Mutating a nanobody against the ribosomal silencing factor RsfS

The target was RsfS from Coxiellaceae, a bacterial ribosomal silencing factor. The site on it spanned strands, neighbouring loops and a helical region, and mixed aromatic and aliphatic side chains with polar and acidic ones.

Target sequence: MLETAALRDLALKVLDDNKAIDIKDIDVTSLTNVTDRMVVCSATSTRHANALADKLVRAMRDQGIRPLGIEGEEQGEWILVDLVNIVVHIMLPSARQFYDLEKLWRTTEQFRKEHEN

Starting nanobody: EVQLVESGGGLVQPGGSLRLSCTTSTSIRRIPIMGWYRQAPGKQRELVASILLGVFEIYADSMKGRFTISRDNARNTVFLEMNNLTTEDTAVYYCNAKIRDSSGRLLEYWGQGTQVTVSS

This is the structural model for those sequences.
Amino acid sequence: MLETAALRDLALKVLDDNKAIDIKDIDVTSLTNVTDRMVVCSATSTRHANALADKLVRAMRDQGIRPLGIEGEEQGEWILVDLVNIVVHIMLPSARQFYDLEKLWRTTEQFRKEHEN
Amino acid sequence: EVQLVESGGGLVQPGGSLRLSCTTSTSIRRIPIMGWYRQAPGKQRELVASILLGVFEIYADSMKGRFTISRDNARNTVFLEMNNLTTEDTAVYYCNAKIRDSSGRLLEYWGQGTQVTVSS
């Protein structure tokens, strides 16, 4: 069983090795009870997005980790891979820009930390 | 055009509970992000809770642990269960959807709002 940091590092390496673009890793513990970290990246096509998800799932299985769930595979423009302690979002650039998830969560986290420190 | 219809608001005593519903005019499975916002008189609209791809729940810090968002695909409905309500929760609650329409455009929609009043 991997700790969150090791799980995150493995996910980041798999995504980078498989040509995911603009990978961001965000602490979301202040925003949700579902997970500790959110990883967001871009794929160049729906086939690439599905390939990234498949590679990620395979890499996790090699470590004895079975994803809790996968959403969005059918359409492929936004795929969510739930690895319990982290959640990975694989998105086409248009979906990523419109929904602006990383910017919203990063801004909230920055604001919260500034007021706590 | 997507229509969002909220219901379930009303008057409740402090410590009470309410369940808000938001029904969509289109298949909710095609709506990647739905959420609840609220606006009290004289204040800016603020996020209460959001649900991404029907599974990933996000809450504003003060709502964590008290409120639960959920989605029912069969009924095209998103719910907000609100517990341990205080007078500070008094506001108009709005349903929000961020969606691709049938032409592939990315649009944002709001419901008309439902009033929640917490008073003794």
């Amino acid at each position: 069983m991997l700790e969150t940091a090791a799980l995150r590092d493995l996910a980041l390496k798999v995504l980078d090795d498989n040509k995911a673009i603009d990978i961001k890793d965000i602490d979301v513990t202040s925003l949700t009870n579902v997970t500790d970290r959110m990883v967001v990246c871009s794929a160049t096509s729906t086939r690439h997005a599905n390939a990234l998800a498949d590679k990620l799932v395979r890499a996790m299985r090699d470590q004895g980790i079975r994803p809790l769930g996968i959403e969005g595979e059918e359409q492929g423009e936004w795929i969510l891979v739930d690895l319990v302690n982290i959640v990975v979002h694989i998105m086409l650039p248009s979906a990523r820009q419109f929904y602006d998830l990383e910017k919203l969560w990063r801004t909230t986290e920055q604001f919260r930390k500034e007021h706590e420190n | 055009e997507v229509q969002l219809v909220e219901s379930g608001g009303g008057l409740v005593q402090p410590g009470g509970s309410l369940r808000l519903s938001c029904t969509t005019s289109t298949s909710i499975r095609r709506i990647p992000i739905m959420g609840w916002y609220r606006q009290a008189p004289g204040k800016q609209r603020e996020l209460v809770a959001s649900i991404l791809l029907g599974v990933f729940e996000i809450y504003a810090d003060s709502m964590k642990g008290r409120f639960t968002i959920s989605r029912d695909n069969a009924r095209n409905t998103v719910f907000l269960e609100m517990n341990n309500l205080t007078t500070e929760d008094t506001a108009v609650y709005y349903c929000n959807a961020k969606i691709r329409d049938s032409s592939g455009r990315l649009l944002e929609y709001w419901g008309q709002g439902t009033q929640v009043t917490v008073s003794s």

Every structure and every effect on binding described here was computed, and none was measured. Residues are numbered sequentially along each chain, without an antibody numbering scheme. Each mutant was made from the running best, initially the starting nanobody, and compared with it.

The first mutant combined P32M in CDR1 with F56N in CDR2. The proline had rested against target W78 and Y99, and the phenylalanine among target T32, V34, T35, L80, V87 and W105. Predicted binding was reduced. The mutant could not be placed reliably on RsfS. A small amide seemed a poor match for that largely hydrophobic patch, although losing the proline's restraint on CDR1 may also have mattered.

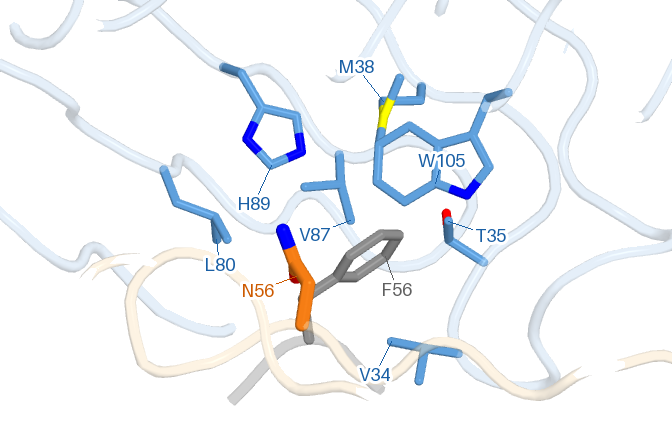
F56N overlaid on the earlier pose near target V34, L80, V87 and W105, with the old side chain gray, the new one orange and target residues blue. Only one of the repeated predictions is pictured each time, with dashes for its possible hydrogen bonds; only those that persist from model to model count as bonds in the text.

In CDR3, K98G and R100Y replaced a lysine lying against target F98 and Y99 and an arginine salt-bridged to target E77. The pair was predicted to be deleterious. No dependable structure emerged, but glycine has no side chain to lay along aromatic rings and tyrosine has no positive charge, so either could have been responsible.

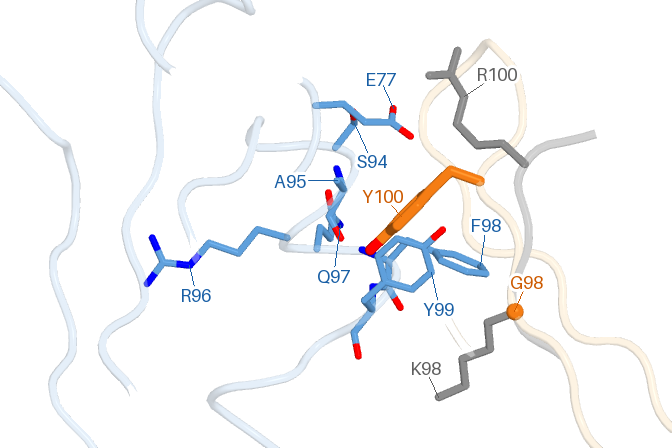
K98G and R100Y overlaid on the earlier pose, with target E77, F98 and Y99.

M34I changed a CDR1 residue with no persistent target contact, while L106Y changed a CDR3 leucine that touched target F98. This mutant was expected to be a weaker binder. Its placement was uncertain, leaving no contacts to explain the result or separate the mutations.

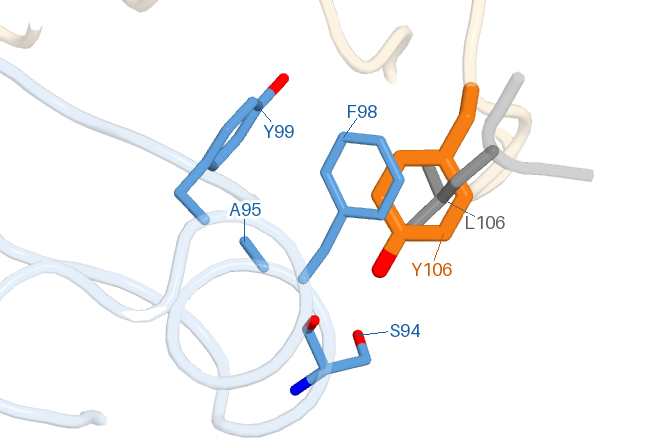
L106Y beside target S94, A95, F98 and Y99.

E57Y and I58S altered neighbours in CDR2. The glutamate had made a backbone hydrogen bond to target T32, and the isoleucine had leaned on target L31 and W105. Predicted affinity was lower. The binding geometry was unresolved; serine may have been too small and polar for the isoleucine's partners, though the tyrosine could have contributed.

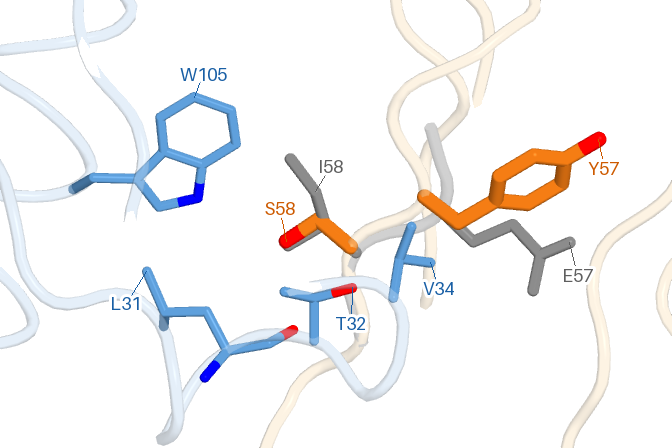
E57Y and I58S overlaid on the earlier pose, with target L31, T32, V34 and W105.

L106Y was then paired with I33Y in CDR1. Binder I33 had contacted target W78 and Y99, and binder L106 target F98. Predicted binding was greatly improved, and this became the running best. Binder Y33 lay against target Y99 and L104. Binder Y106 contacted target S94, A95 and F98, hydrogen bonding to S94 and the backbone of A95. Tyrosine probably suited this helical surface by offering both a broad ring and a hydroxyl. Since L106Y had fared poorly alongside M34I, its partner evidently mattered, and neither tyrosine could take sole credit.

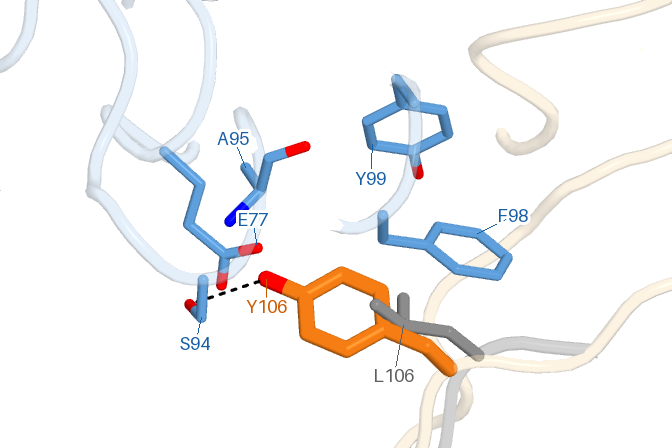
L106Y with target E77, S94, A95, F98 and Y99.

L52V and F56D both fell in CDR2, where the leucine touched target W78 and L101 and the phenylalanine touched target V34, T35, M38, L80 and V87. Together they were predicted to impair binding severely. No convincing arrangement of the complex was found. Burying a carboxylate among hydrophobic residues was a likely cost, and the shorter valine may have lost its reach to target W78.

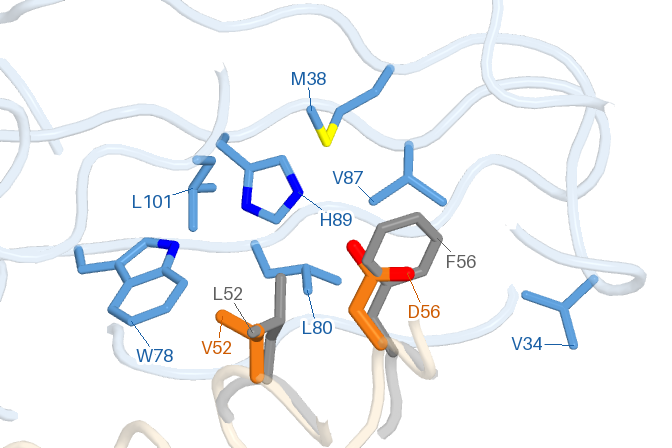
L52V and F56D overlaid on the earlier pose, with target V34, W78, L80, V87 and L101.

P32I replaced the proline beside target W78 and Y99, and Y59N replaced a CDR2 tyrosine whose backbone hydrogen bonded to that of target L31. Predicted affinity was much lower. There was no reliable pose to inspect. Asparagine could in principle keep a backbone bond, so a change in local conformation at either position was one possible explanation.

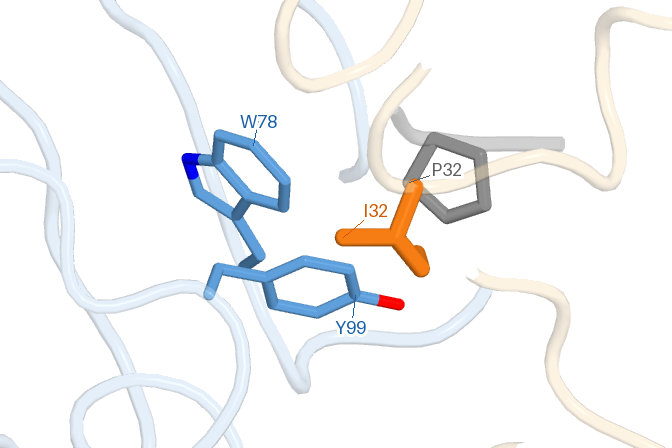
P32I overlaid on the earlier pose, beside target W78 and Y99.

S50G in CDR2 came with I99L in CDR3. The serine had only grazed target L104, and the isoleucine target F98 and Y99. The pair was predicted to be beneficial, and both were carried forward. Binder G50 made no consistent contact, and binder L99 remained at the fringe of the same rings. The contacts did not explain the gain, which may have come from how the loops settled.

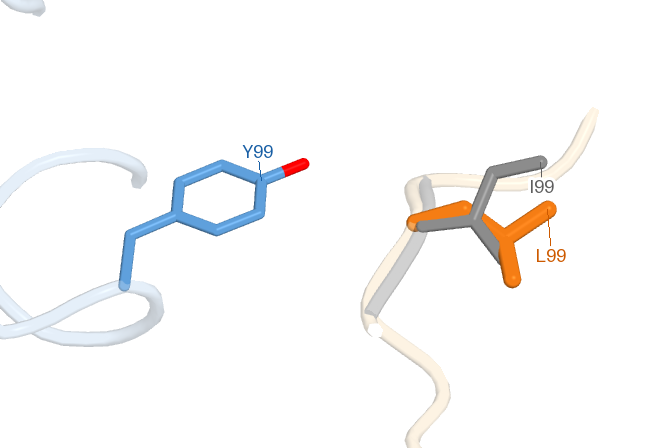
I99L near target Y99.

L53F and F56L exchanged side-chain types within CDR2. Binder L53 had touched target E71, W78 and L80, and binder F56 target V34, T35, L80, V87 and W105. The mutant was expected to be a stronger binder and became the running best. Binder F53 kept the leucine's partners and added target G72, while binder L56 sat among target V34, M38, L80 and V87. A flat ring plausibly fitted over the glycine, and leucine preserved the hydrophobic character at position 56.

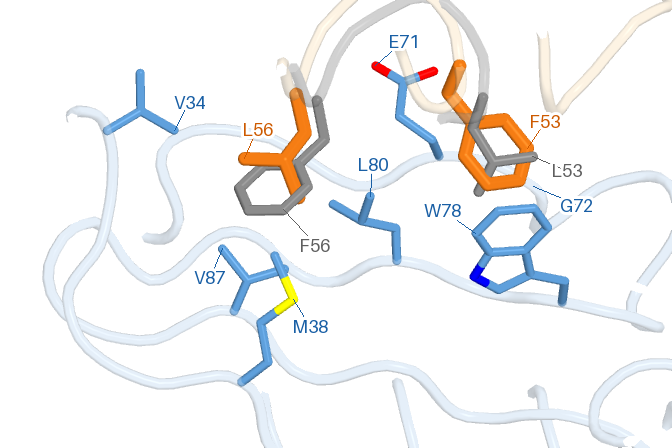
L53F and F56L with target V34, M38, E71, G72, W78, L80 and V87.

Y59D and R100V changed the tyrosine backbone-bonded to target L31 and the arginine that lay against target E77 in a salt bridge. Predicted binding was sharply reduced. Binder D59 hardly reached target L31, and binder V100 only brushed target Q75 and Y99. Binder K64 also lost its hydrogen bond to the backbone of target T29, binder L56 left target M38, and binder V55 shifted from target E71 to L80. Polar anchors seemed to have loosened in separate parts of the interface.

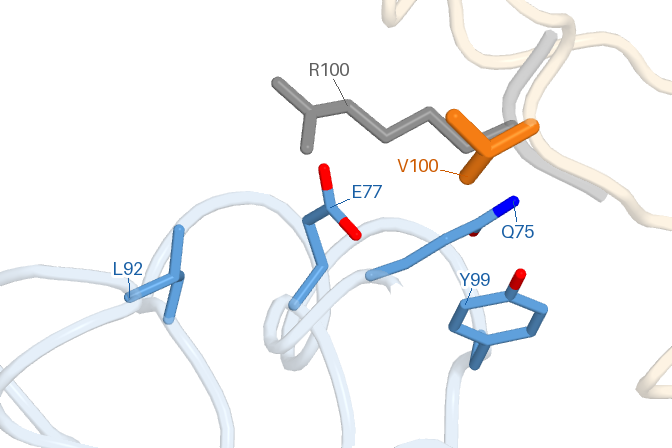
R100V with target Q75, E77, L92 and Y99.

E57A was combined with K98I. The glutamate had supplied the backbone hydrogen bond to target T32, and the lysine had run alongside target F98 and Y99. The combination was predicted to be strongly deleterious. The complex could not be modelled with confidence. Branched isoleucine may have fitted the rings less well than flexible lysine, but the alanine's share was unknown.

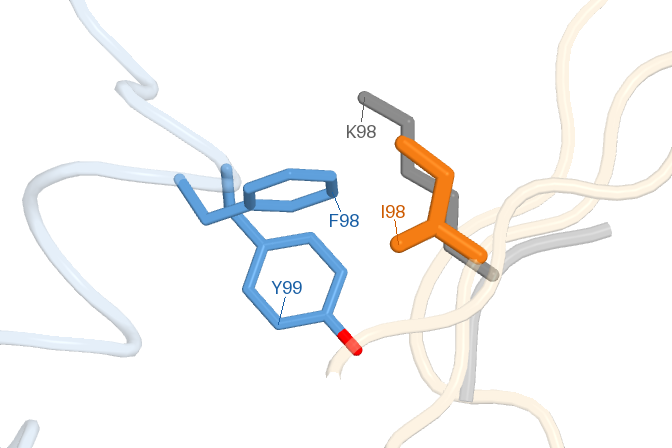
K98I beside target F98 and Y99.

L56Y, made alone, replaced the leucine among target V34, M38, L80 and V87. Predicted affinity was higher, and the mutation was kept. The tyrosine retained target L80 and reached target D82, to which it hydrogen bonded. Nearby, binder I58 gained contact with target L31, while binder V55 lost target E71. The likely advantage was a ring that still covered hydrophobic surface while carrying its hydroxyl to a carboxylate.

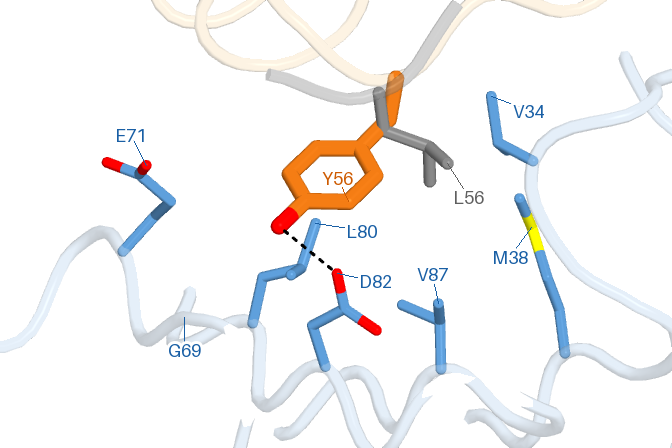
L56Y with target V34, M38, L80, D82 and V87.

L52W enlarged the CDR2 leucine that rested on target W78. This mutant was expected to be a much weaker binder. It had no well-defined pose, and the simplest inference was that the space beside the target tryptophan could not accommodate another indole.

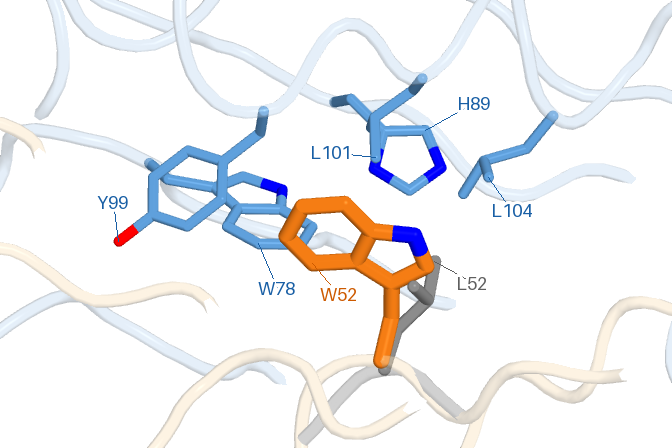
L52W overlaid on the earlier pose, with target W78, H89, Y99, L101 and L104.

K98M came with the reversion L99I. The lysine contacted target F98 and Y99 and by now hydrogen bonded to the backbone of target F98, whereas the leucine only skimmed those residues. Predicted affinity was far lower. No trustworthy pose was obtained. Methionine resembles lysine in reach but cannot donate that side-chain hydrogen bond, a plausible cost, although the reversion also undid half of an earlier favorable pair.

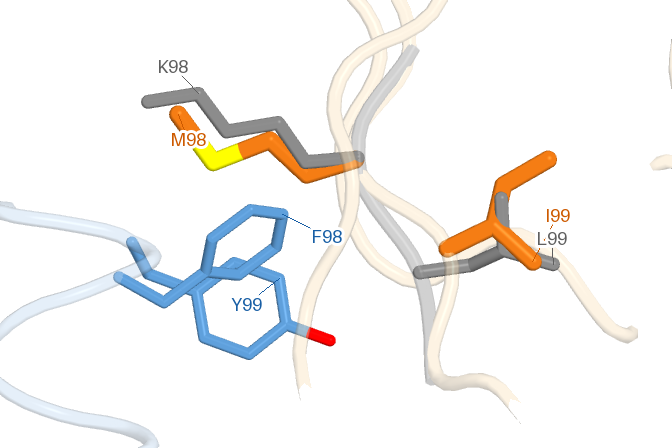
K98M and L99I overlaid on the earlier pose, with target F98 and Y99.

Y33I and Y56F restored starting residues. Binder Y33 had touched target Y99 and L104, and binder Y56 had touched target L80 and hydrogen bonded to target D82. The pair was predicted to impair binding greatly. Binder I33 contacted target W78, Y99 and L104, and binder F56, lacking the hydroxyl, returned to target V34, T35, M38 and V87. Binder Y106 gained target Y99, but target F98 lost its hydrogen bond from binder K98 and its contact with binder E108. The cost may therefore have extended into CDR3.

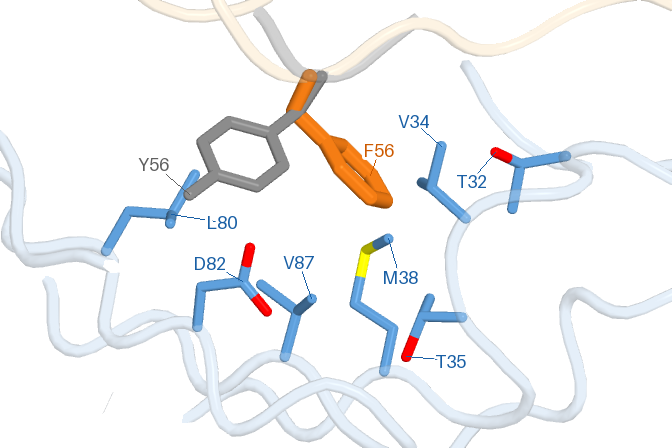
Y56F with target V34, T35, M38, L80, D82 and V87.

F53L on its own removed the ring lying against target E71, G72, W78 and L80. Predicted binding was reduced. The leucine kept all of these except G72, and binder V55 regained target E71. Binder Y56 gave up its hydrogen bond to target D82 and gained target V34 and V87, while binder E57 lost its bond to target T32 and binder I58 its contact with target L31. The phenylalanine thus appeared to help seat the surrounding stretch of CDR2.

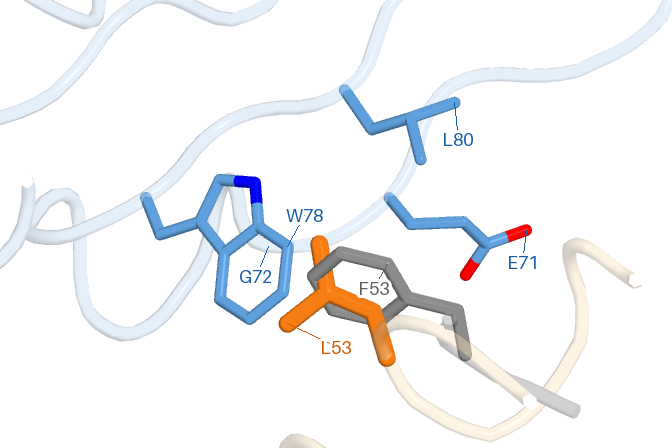
F53L with target E71, G72, W78 and L80.

Y33N and L99F replaced the tyrosine against target Y99 and L104 and the leucine at the edge of target F98 and Y99. They were predicted to be highly deleterious. Binder N33 touched target W78 and Y99 but not L104, and binder F99 stayed peripheral. Binder I58 and K64 both lost target L31, and binder K98 lost its hydrogen bond to the backbone of target F98. The small amide probably filled the space poorly, though the bulkier residue at binder position 99 could also have disturbed CDR3.

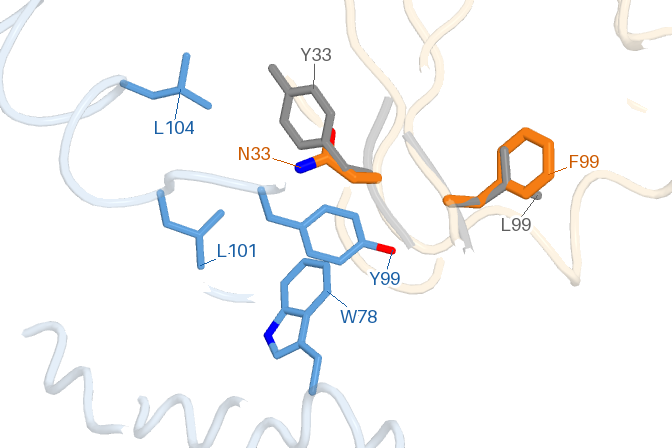
Y33N and L99F with target W78, Y99, L101 and L104.

Y33I and F53L together removed the ring on target Y99 and L104 and the ring on target E71, G72, W78 and L80. Predicted affinity was much lower. Binder I33 contacted target W78 and Y99, binder L53 lost target G72, and CDR2 rearranged as it had with F53L alone. Because that single mutation had cost less, the comparison suggested a contribution from binder Y33 itself, perhaps through fuller coverage of the helical surface.

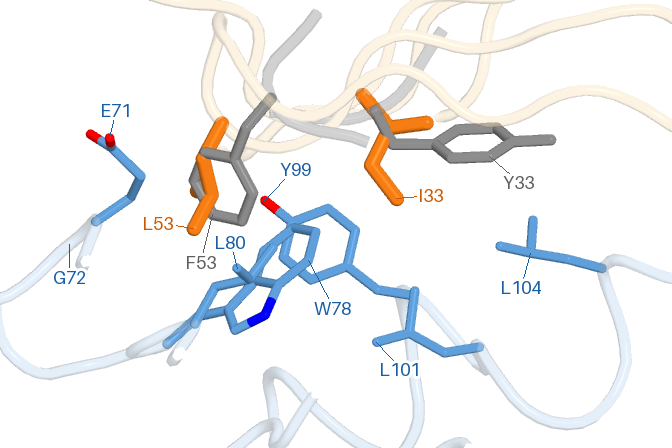
Y33I and F53L with target E71, G72, W78, L80, Y99 and L104.

The best design overall was the one produced by L56Y. It carried I33Y, S50G, L53F, F56Y, I99L and L106Y relative to the start, had a confidently modelled interface, and was expected to be a much stronger binder than the starting nanobody.

Final nanobody: EVQLVESGGGLVQPGGSLRLSCTTSTSIRRIPYMGWYRQAPGKQRELVAGILFGVYEIYADSMKGRFTISRDNARNTVFLEMNNLTTEDTAVYYCNAKLRDSSGRYLEYWGQGTQVTVSS

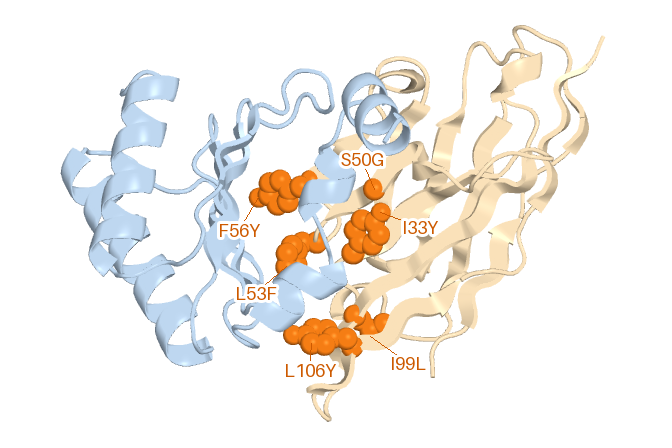
The final complex, with RsfS pale blue, the nanobody pale orange and the side chains that differ from the start as orange spheres.

Taken together, the predictions favored aromatic side chains from all three CDRs. The clearest cases were binder F53, over target E71, G72, W78 and L80, and binder Y56, spanning target L80 and D82, each preferred to leucine in a single mutant. They also favored tyrosine at binder position 33 against target Y99 and L104. Binder Y106, hydrogen bonded at target S94 and A95, was supported only as part of a pair, as were the peripheral binder residues G50 and L99.

Around those rings, the predictions favored keeping binder L52 and P32 against target W78, binder K98 along target F98 and Y99, and the positive charge of binder R100 opposite target E77. They likewise favored leaving binder residues 57 to 59 intact along the target loop at L31 and T32. The clearest thing to avoid was tryptophan's bulk at binder position 52. On the less certain evidence of paired mutations, the predictions also disfavored small polar or acidic residues at binder positions 56, 58 and 59, asparagine at 33, and removal of the basic side chains at 98 and 100.